# Nanobody substitutions at the interface with ATP synthase subunit F

The target is ATP synthase subunit F from Thermoproteota.

Target sequence: MAARRVVVVADTYTVYAFRLLGVEGYSVNSPREAARVVESLIPREDVGLVLLSAEYFDEAREAVDRFRRARSDAVIARLPTVREPGRPMDVQRELLRALGMG

Starting nanobody, numbered sequentially along the chain: QVQLQESGGGLVQAGGSLRLSCAASGQTSSINSMGWFRQAPGKEREFVALISLSSGRTYYADSVQGRFTISRDNAETTVYLQMNSLKPEDTAVYYCAAFSILFGIIPSLVIYWGQGTQVTVSS

Here is the predicted structure of the unmutated complex.
Amino acid sequence: MAARRVVVVADTYTVYAFRLLGVEGYSVNSPREAARVVESLIPREDVGLVLLSAEYFDEAREAVDRFRRARSDAVIARLPTVREPGRPMDVQRELLRALGMG
Amino acid sequence: QVQLQESGGGLVQAGGSLRLSCAASGQTSSINSMGWFRQAPGKEREFVALISLSSGRTYYADSVQGRFTISRDNAETTVYLQMNSLKPEDTAVYYCAAFSILFGIIPSLVIYWGQGTQVTVSS
């Protein structure tokens, strides 16, 4: 099976953390922006996973559904947020470490 | 390249247990982590669990925390998902995933997907 890229669509600080470790990211500040970015990823045949910030996932549902229908060869999934009380940026770093980005 | 083969899905009553397996083959030394996603009919594929193959550290979606356990067998590059206290909302196709870093001008994170195995939890 061919390898495909992981892409992150999230707030600016999350995107910068992922970009520093080589993960392509798109910074968004609203569900409307998130929807536009998700739709722009549909023709990206080299993409196999889109991680969309959980805070935008439900409000960008139409774009998520269009991605799913158009890209049966790829996945769009929720990216857990790190805004829980007492949960600093270390939670994101731990996820990146688990993915092998270290 | 890497190939993933899931097994262990089936039909089980609510409250029951299942154990899924995912065997990786091919260039498995390049795999940094492995995990599971699931997709219920009419819903998006969602993260379930992930394990780092280097550190053994595990991560779980909130909806499965405390009920599911991911583990590995280093000898065969195989991961397992032990699913306990199953609920009807756990019904889905479960997909194995493997993550690798490809080196080029800058490192890139890539994913390999398995074919999926059906889990059905009846009430």

Every structure and binding outcome here is computed rather than measured.

## Design 1: L109F, I111T and Y112P

The predicted binding verdict on L109F, I111T and Y112P is much worsened, and the starting nanobody remains the parent sequence. All three sit in CDR3, the binder's third variable loop. In the parent, L109 and I111 form backbone hydrogen bonds with target V6 and R4, respectively, while their side chains meet nonpolar surface, and Y112 rests on target A2 and A3. The variant has no reliably modelled pose. Proline may distort this paired stretch of backbone, but no single substitution can be blamed.

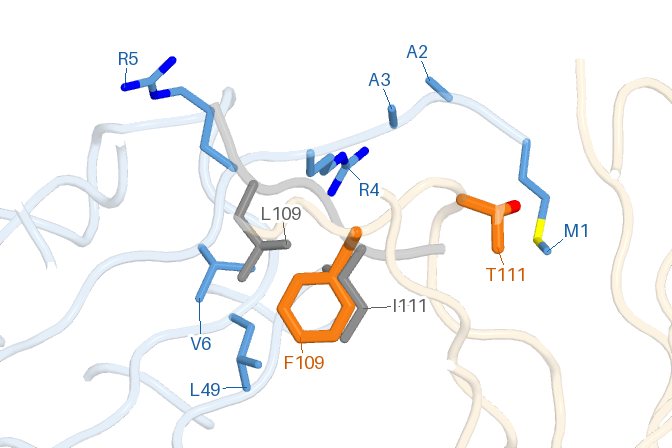
L109F and I111T laid onto the parent pose near target R4, V6 and L49, with old side chains gray, new ones orange and target residues blue. Dashes in these pictures mark polar contacts in a single prediction; the text goes by what most predictions agree on, which may be fewer bonds.

## Design 2: I111N

I111N is best read as a large downgrade to predicted binding. Binder I111 lies against target V6, G48 and L49, and with asparagine there the complex cannot be placed with confidence. A likely reason is that this nonpolar patch offers a polar amide little in exchange for the water it sheds.

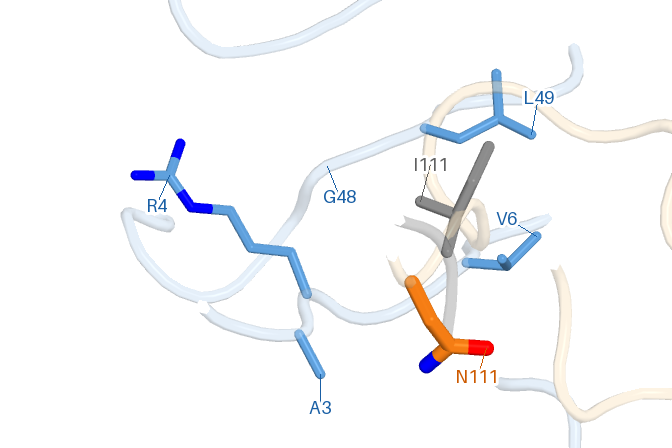
I111N laid onto the parent pose beside target R4, V6, G48 and L49.

## Design 3: L109Q

The model suggests that L109Q leaves affinity about where it was, and it is not adopted. Like leucine, glutamine bonds to the backbone of target V6 and touches target V6, V23 and L99. It loses target M101 but adds a backbone hydrogen bond to target G22, while binder E44 gains a salt bridge with target R68. These changes may offset one another.

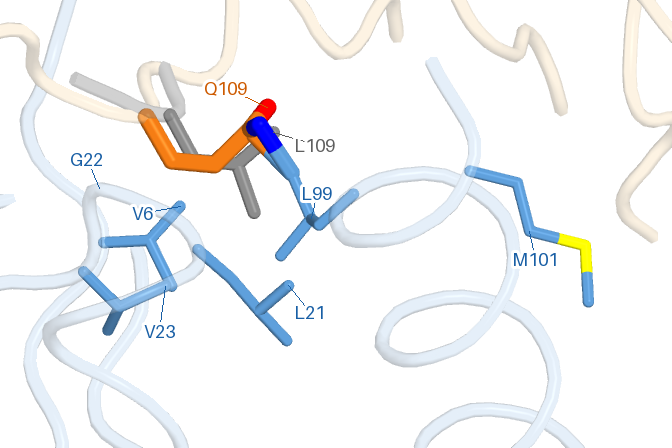
L109Q with target V6, G22, V23, L99 and M101.

## Design 4: L50M, I105P and I111L

Provided L50M, I105P and I111L are present, the binder's hold is predicted to tighten greatly, and this design becomes the parent sequence. In CDR2, M50 meets target L96, whereas leucine meets target A98 and L99. Position 105 in CDR3 makes no lasting contact before or after. Binder L111 retains the backbone bond to target R4 and the contact with G48, but leaves V6 and L49.

Elsewhere, framework F37 reaches target L99, and framework E44 forms a salt bridge with target R68. Binder L109 switches its backbone partner from target V6 to L21, and binder V110 loses contact with target R4. The gain may reflect this wider resettling and cannot be assigned to one substitution.

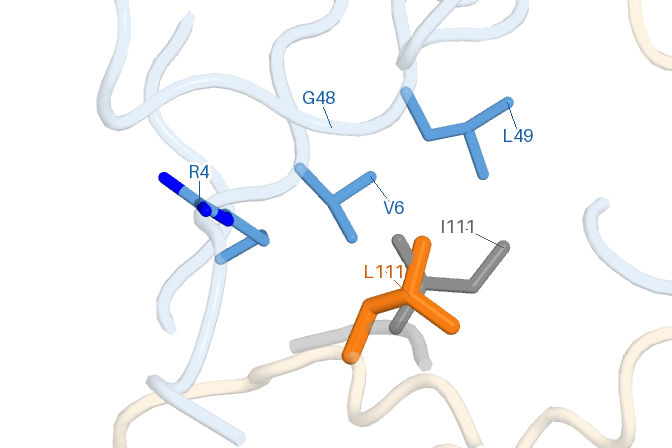
I111L with target R4, V6, G48 and L49.

## Design 5: V110E

The V110E mutant is expected to bind far less avidly than the parent sequence. At this CDR3 position, both valine and glutamate lie against target A3, so the contacts do not explain the loss. The new acid gains no salt bridge with nearby target R4 or R5.

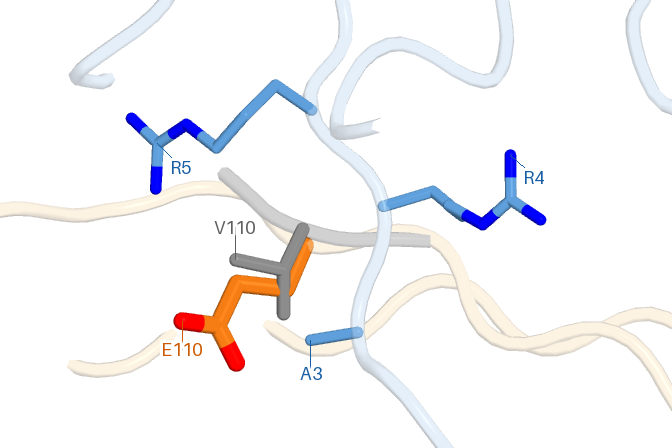
V110E with target A3, R4 and R5.

## Design 6: Y59W

With Y59W, the binder ranks far below the parent sequence in predicted binding. In CDR2, tyrosine spans L96 and R97 on a target helix, whereas tryptophan retains only L96. The larger ring system may fit this helical surface less well.

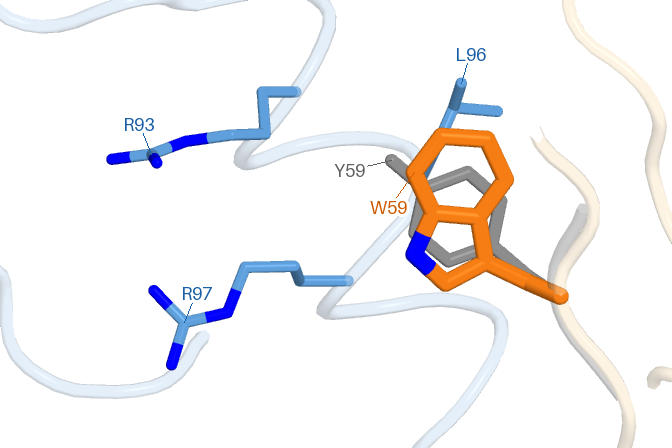
Y59W with target R93, L96 and R97.

## Design 7: R57F, S108G and L111N

The computed verdict on R57F, S108G and L111N is that binding worsens sharply. In the parent, R57 in CDR2 sits near the like charge of target R93, S108 grazes target L21 and G22, and L111 engages target R4 and G48. No dependable pose emerges for the variant. Asparagine at 111 is the leading suspect, given design 2, although the other substitutions may contribute.

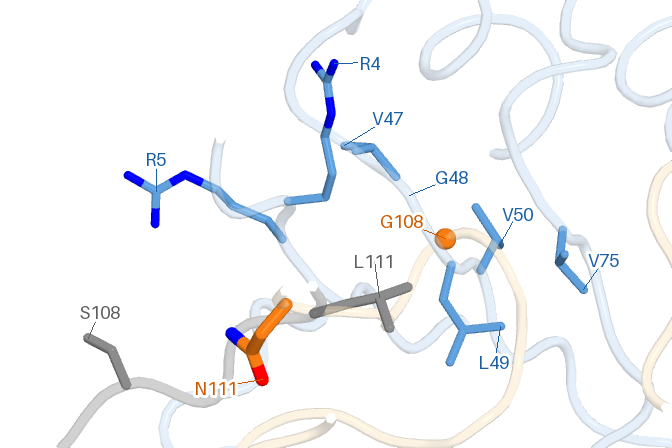
L111N and S108G laid onto the parent pose, with target R4, G48, L49 and V75.

## Design 8: R57K

R57K amounts to an upgrade to predicted binding and joins the parent sequence. Arginine places a positive charge close to target R93, whereas lysine has no persistent contact with the target. Lysine is also positive, so the inferred benefit is less repulsion through a different placement of the charge.

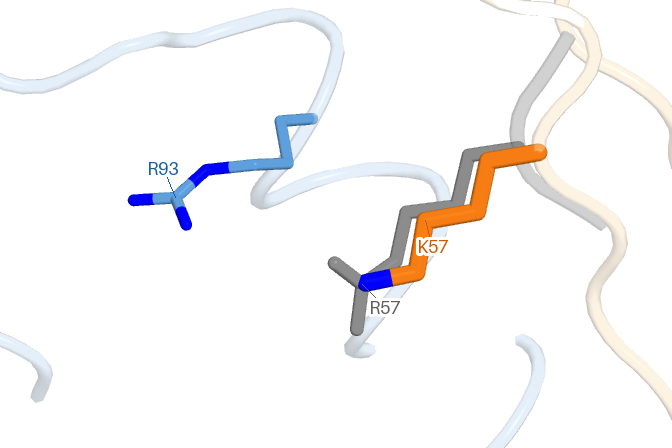
R57K with target R93.

## Design 9: M50Y, L109V and Y112F

The model suggests that M50Y, L109V and Y112F leave affinity far lower than before. In the parent, M50 touches target L96, L109 engages target L21 and V23, and Y112 covers target A2 and A3. The variant's placement is uncertain. Added bulk at 50, shorter reach at 109 or the missing hydroxyl at 112 could each matter.

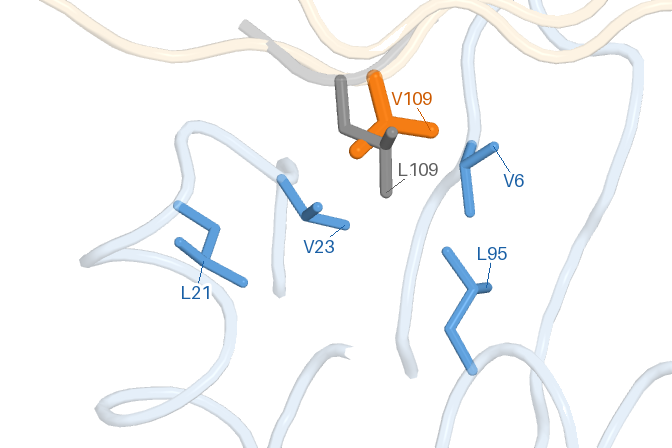
L109V with target V6, L21, V23 and L95.

## Design 10: V110I

Once V110I is present, the binder's hold is predicted to loosen markedly. Valine rests on target A3, and the isoleucine variant yields no trustworthy pose. Isoleucine is only one methylene group larger, and the parent contact does not reveal why so conservative a change costs so much.

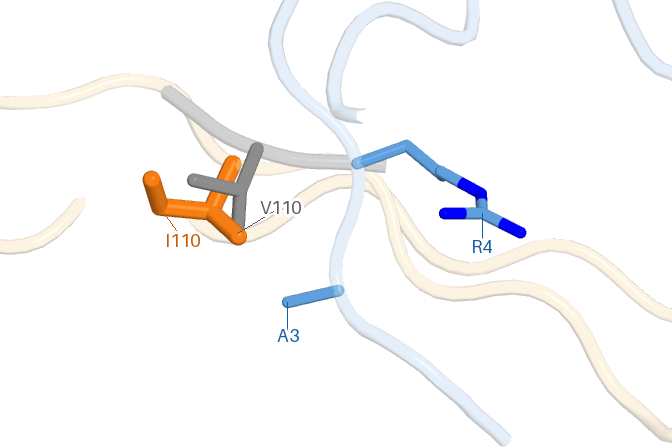
V110I with target A3 and R4.

## Design 11: V110T

The V110T mutant is predicted to bind much less avidly than the parent sequence. Threonine keeps roughly the shape that valine presents to target A3 but replaces a methyl with a hydroxyl. The added polarity may be unfavorable, though without a reliable pose this remains a guess.

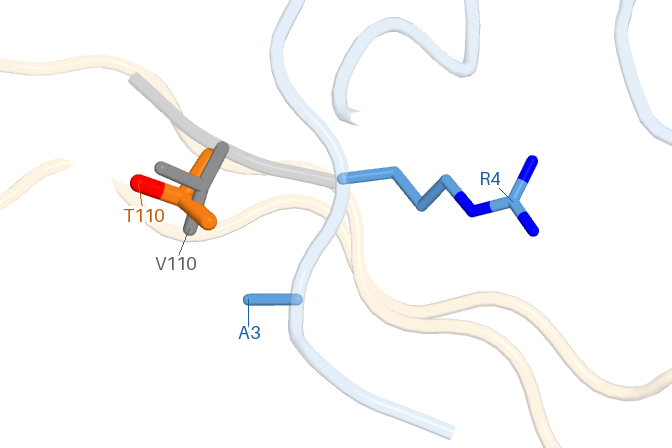
V110T with target A3 and R4.

## Design 12: S33Y, F99L and L111Q

With S33Y, F99L and L111Q, modelled binding falls far below that of the parent sequence. In the parent, S33 in CDR1 touches target L96, F99 lies among target V6, L49, L95 and L99, and L111 meets target R4 and G48. The variant cannot be positioned reliably. A smaller residue in the hydrophobic cluster, crowding at 33 and polarity at 111 are all plausible causes.

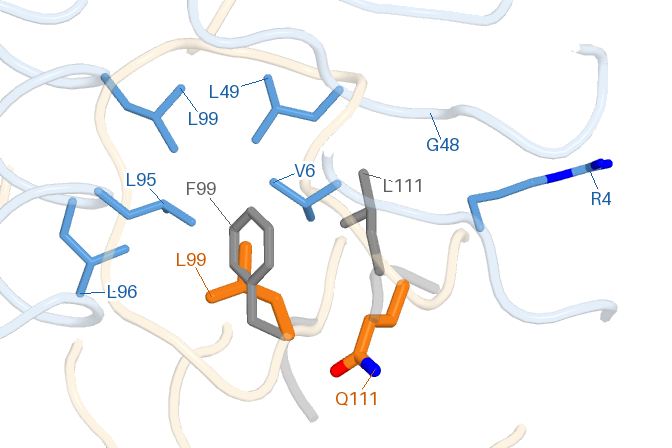
F99L and L111Q laid onto the parent pose, with target R4, V6, L49, L95 and L99.

## Design 13: Y59L, L109R and L111I

For Y59L, L109R and L111I, the predicted verdict is much weaker binding. The pose changes, and binder position 59 moves from target L96 and R97 to A17, F18 and L21. Binder R109 pairs its backbone with target V6 instead of L21, loses target V23, and hydrogen bonds to the backbone of target L21 and G22. Binder I111 touches target V6 and L49 but lacks the bond to R4. The new contacts apparently do not repay those lost.

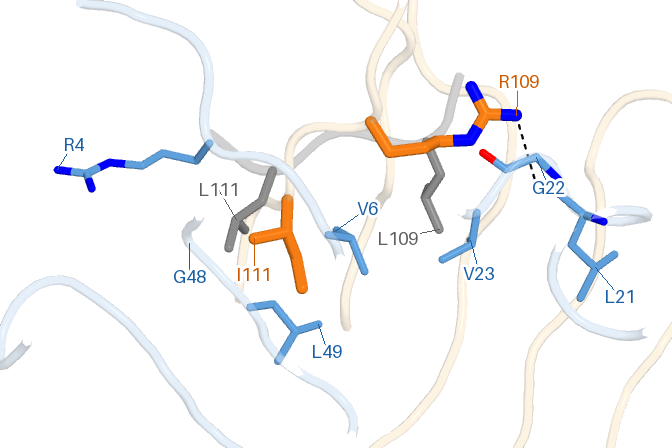
L109R and L111I with target R4, V6, L21, G22 and L49.

## Design 14: S33A, V110I and L111F

S33A, V110I and L111F together represent a steep downgrade to computed binding. The parent residues touch target L96, A3 and G48, respectively, and the variant's contacts cannot be assigned with confidence. V110I is already costly alone, so this result says little about the other two substitutions.

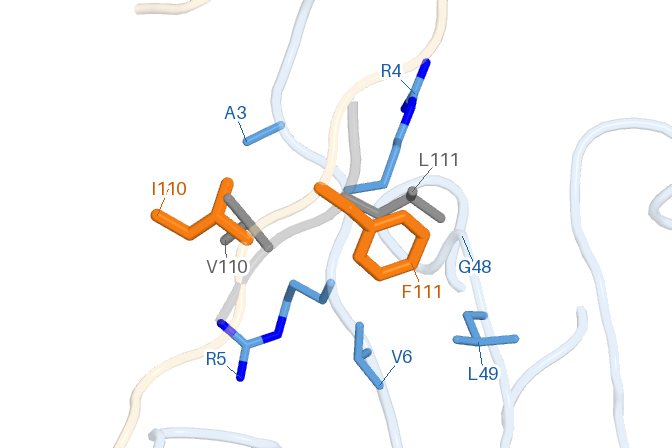
L111F and V110I laid onto the parent pose, with target A3, R4, V6 and G48.

## Design 15: P107R, S108G and V110S

The model indicates that P107R, S108G and V110S leave affinity much lower. Binder P107 has a backbone hydrogen bond with target G22, while R107 bonds to the backbone of target L20. Position 108 still only brushes target L21 and G22, and S110 skims target A3 and R4 in place of valine's firmer contact with A3. Binder L109 also loses its bond to target L21, and binder Y112 loses target A2. Removing proline and adding glycine may make the loop too flexible.

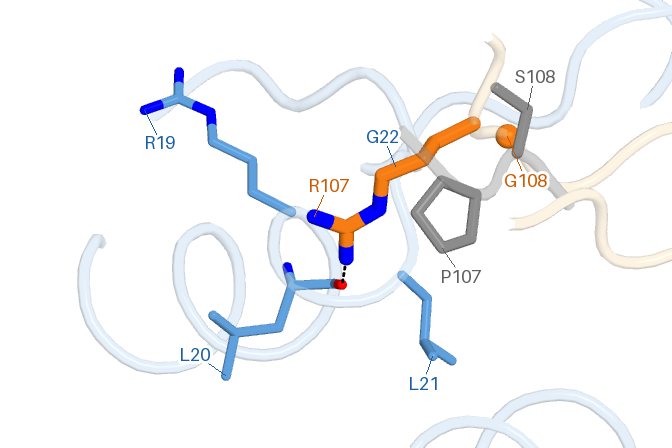
P107R and S108G with target R19, L20, L21 and G22.

## Design 16: S33A, M50L and V110T

When S33A, M50L and V110T are present, the binder's hold is expected to loosen greatly. In the parent, S33 and M50 both contact target L96, and V110 contacts target A3. The variant has no well-defined pose. V110T alone could account for the loss, so the effect of restoring leucine at 50 is unresolved.

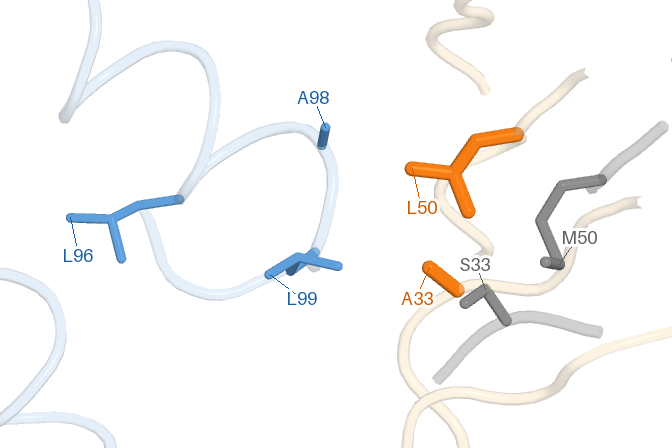
M50L and S33A with target L96, A98 and L99.

## Design 17: N32S, F103R and V110E

The mutant carrying N32S, F103R and V110E is predicted to bind more avidly than the parent sequence, and all three substitutions are kept. In CDR1, S32 touches target Q92 more lightly than asparagine does. In CDR3, position 103 has no stable contact with either side chain, and E110 lies on target A3 as valine does. Elsewhere, binder R45 gains a backbone hydrogen bond with target S72, and binder I101 and P107 settle against target L21. Binder Y112 loses target A2, and binder W113 loses target V75.

V110E alone is strongly unfavorable in design 5, before R57K, so its effect may depend on context or be outweighed here. The gain may come from indirect repositioning, and no one substitution can take the credit.

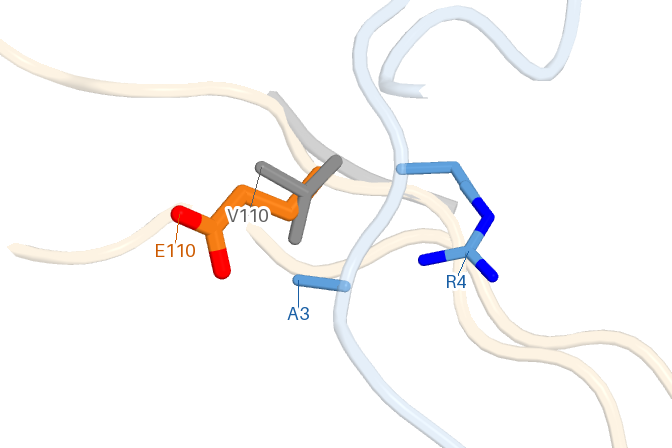
V110E with target A3 and R4.

## Final design and predicted preferences

Design 17 is the best overall, with predicted binding far better than that of the starting nanobody. It carries N32S, L50M, R57K, F103R, I105P, V110E and I111L.

Final sequence: QVQLQESGGGLVQAGGSLRLSCAASGQTSSISSMGWFRQAPGKEREFVAMISLSSGKTYYADSVQGRFTISRDNAETTVYLQMNSLKPEDTAVYYCAAFSILRGPIPSLELYWGQGTQVTVSS

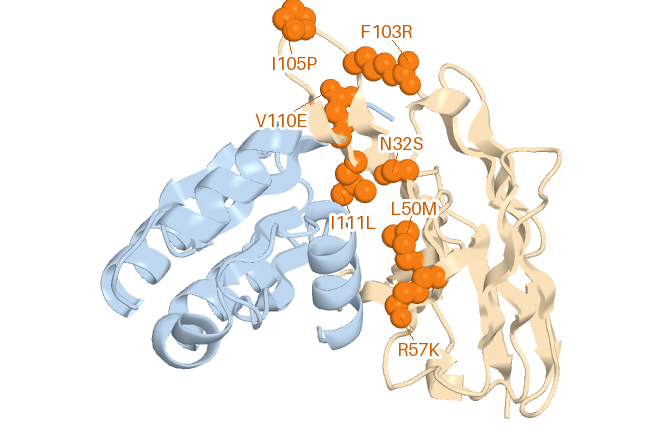
The whole final complex, with the target pale blue, the binder pale orange and side chains that differ from the start as orange spheres.

The predictions favor a CDR3 that combines backbone pairing with nonpolar packing. Binder L109 and L111 bond to the backbone of target L21 and R4, while the ring of binder F99 meets target V6, L49, L95, L96 and L99. Binder S33, M50 and Y59 converge on target L96. The framework also contributes, with aromatic F37 and F47 on target L99, acidic E44 paired with target R68, and Q39 and R45 bonded to the backbone of target S72.

On the binder, the predictions favor leucine or isoleucine at 111, tyrosine over tryptophan at 59, and lysine over arginine at 57, near target R93. Position 109 accepts leucine or, in the starting background, glutamine. Position 110 prefers valine to every single substitution tried, with glutamate succeeding only alongside other changes. The predictions argue against a polar side chain at 111, and against assuming that a conservative substitution at 110 is harmless.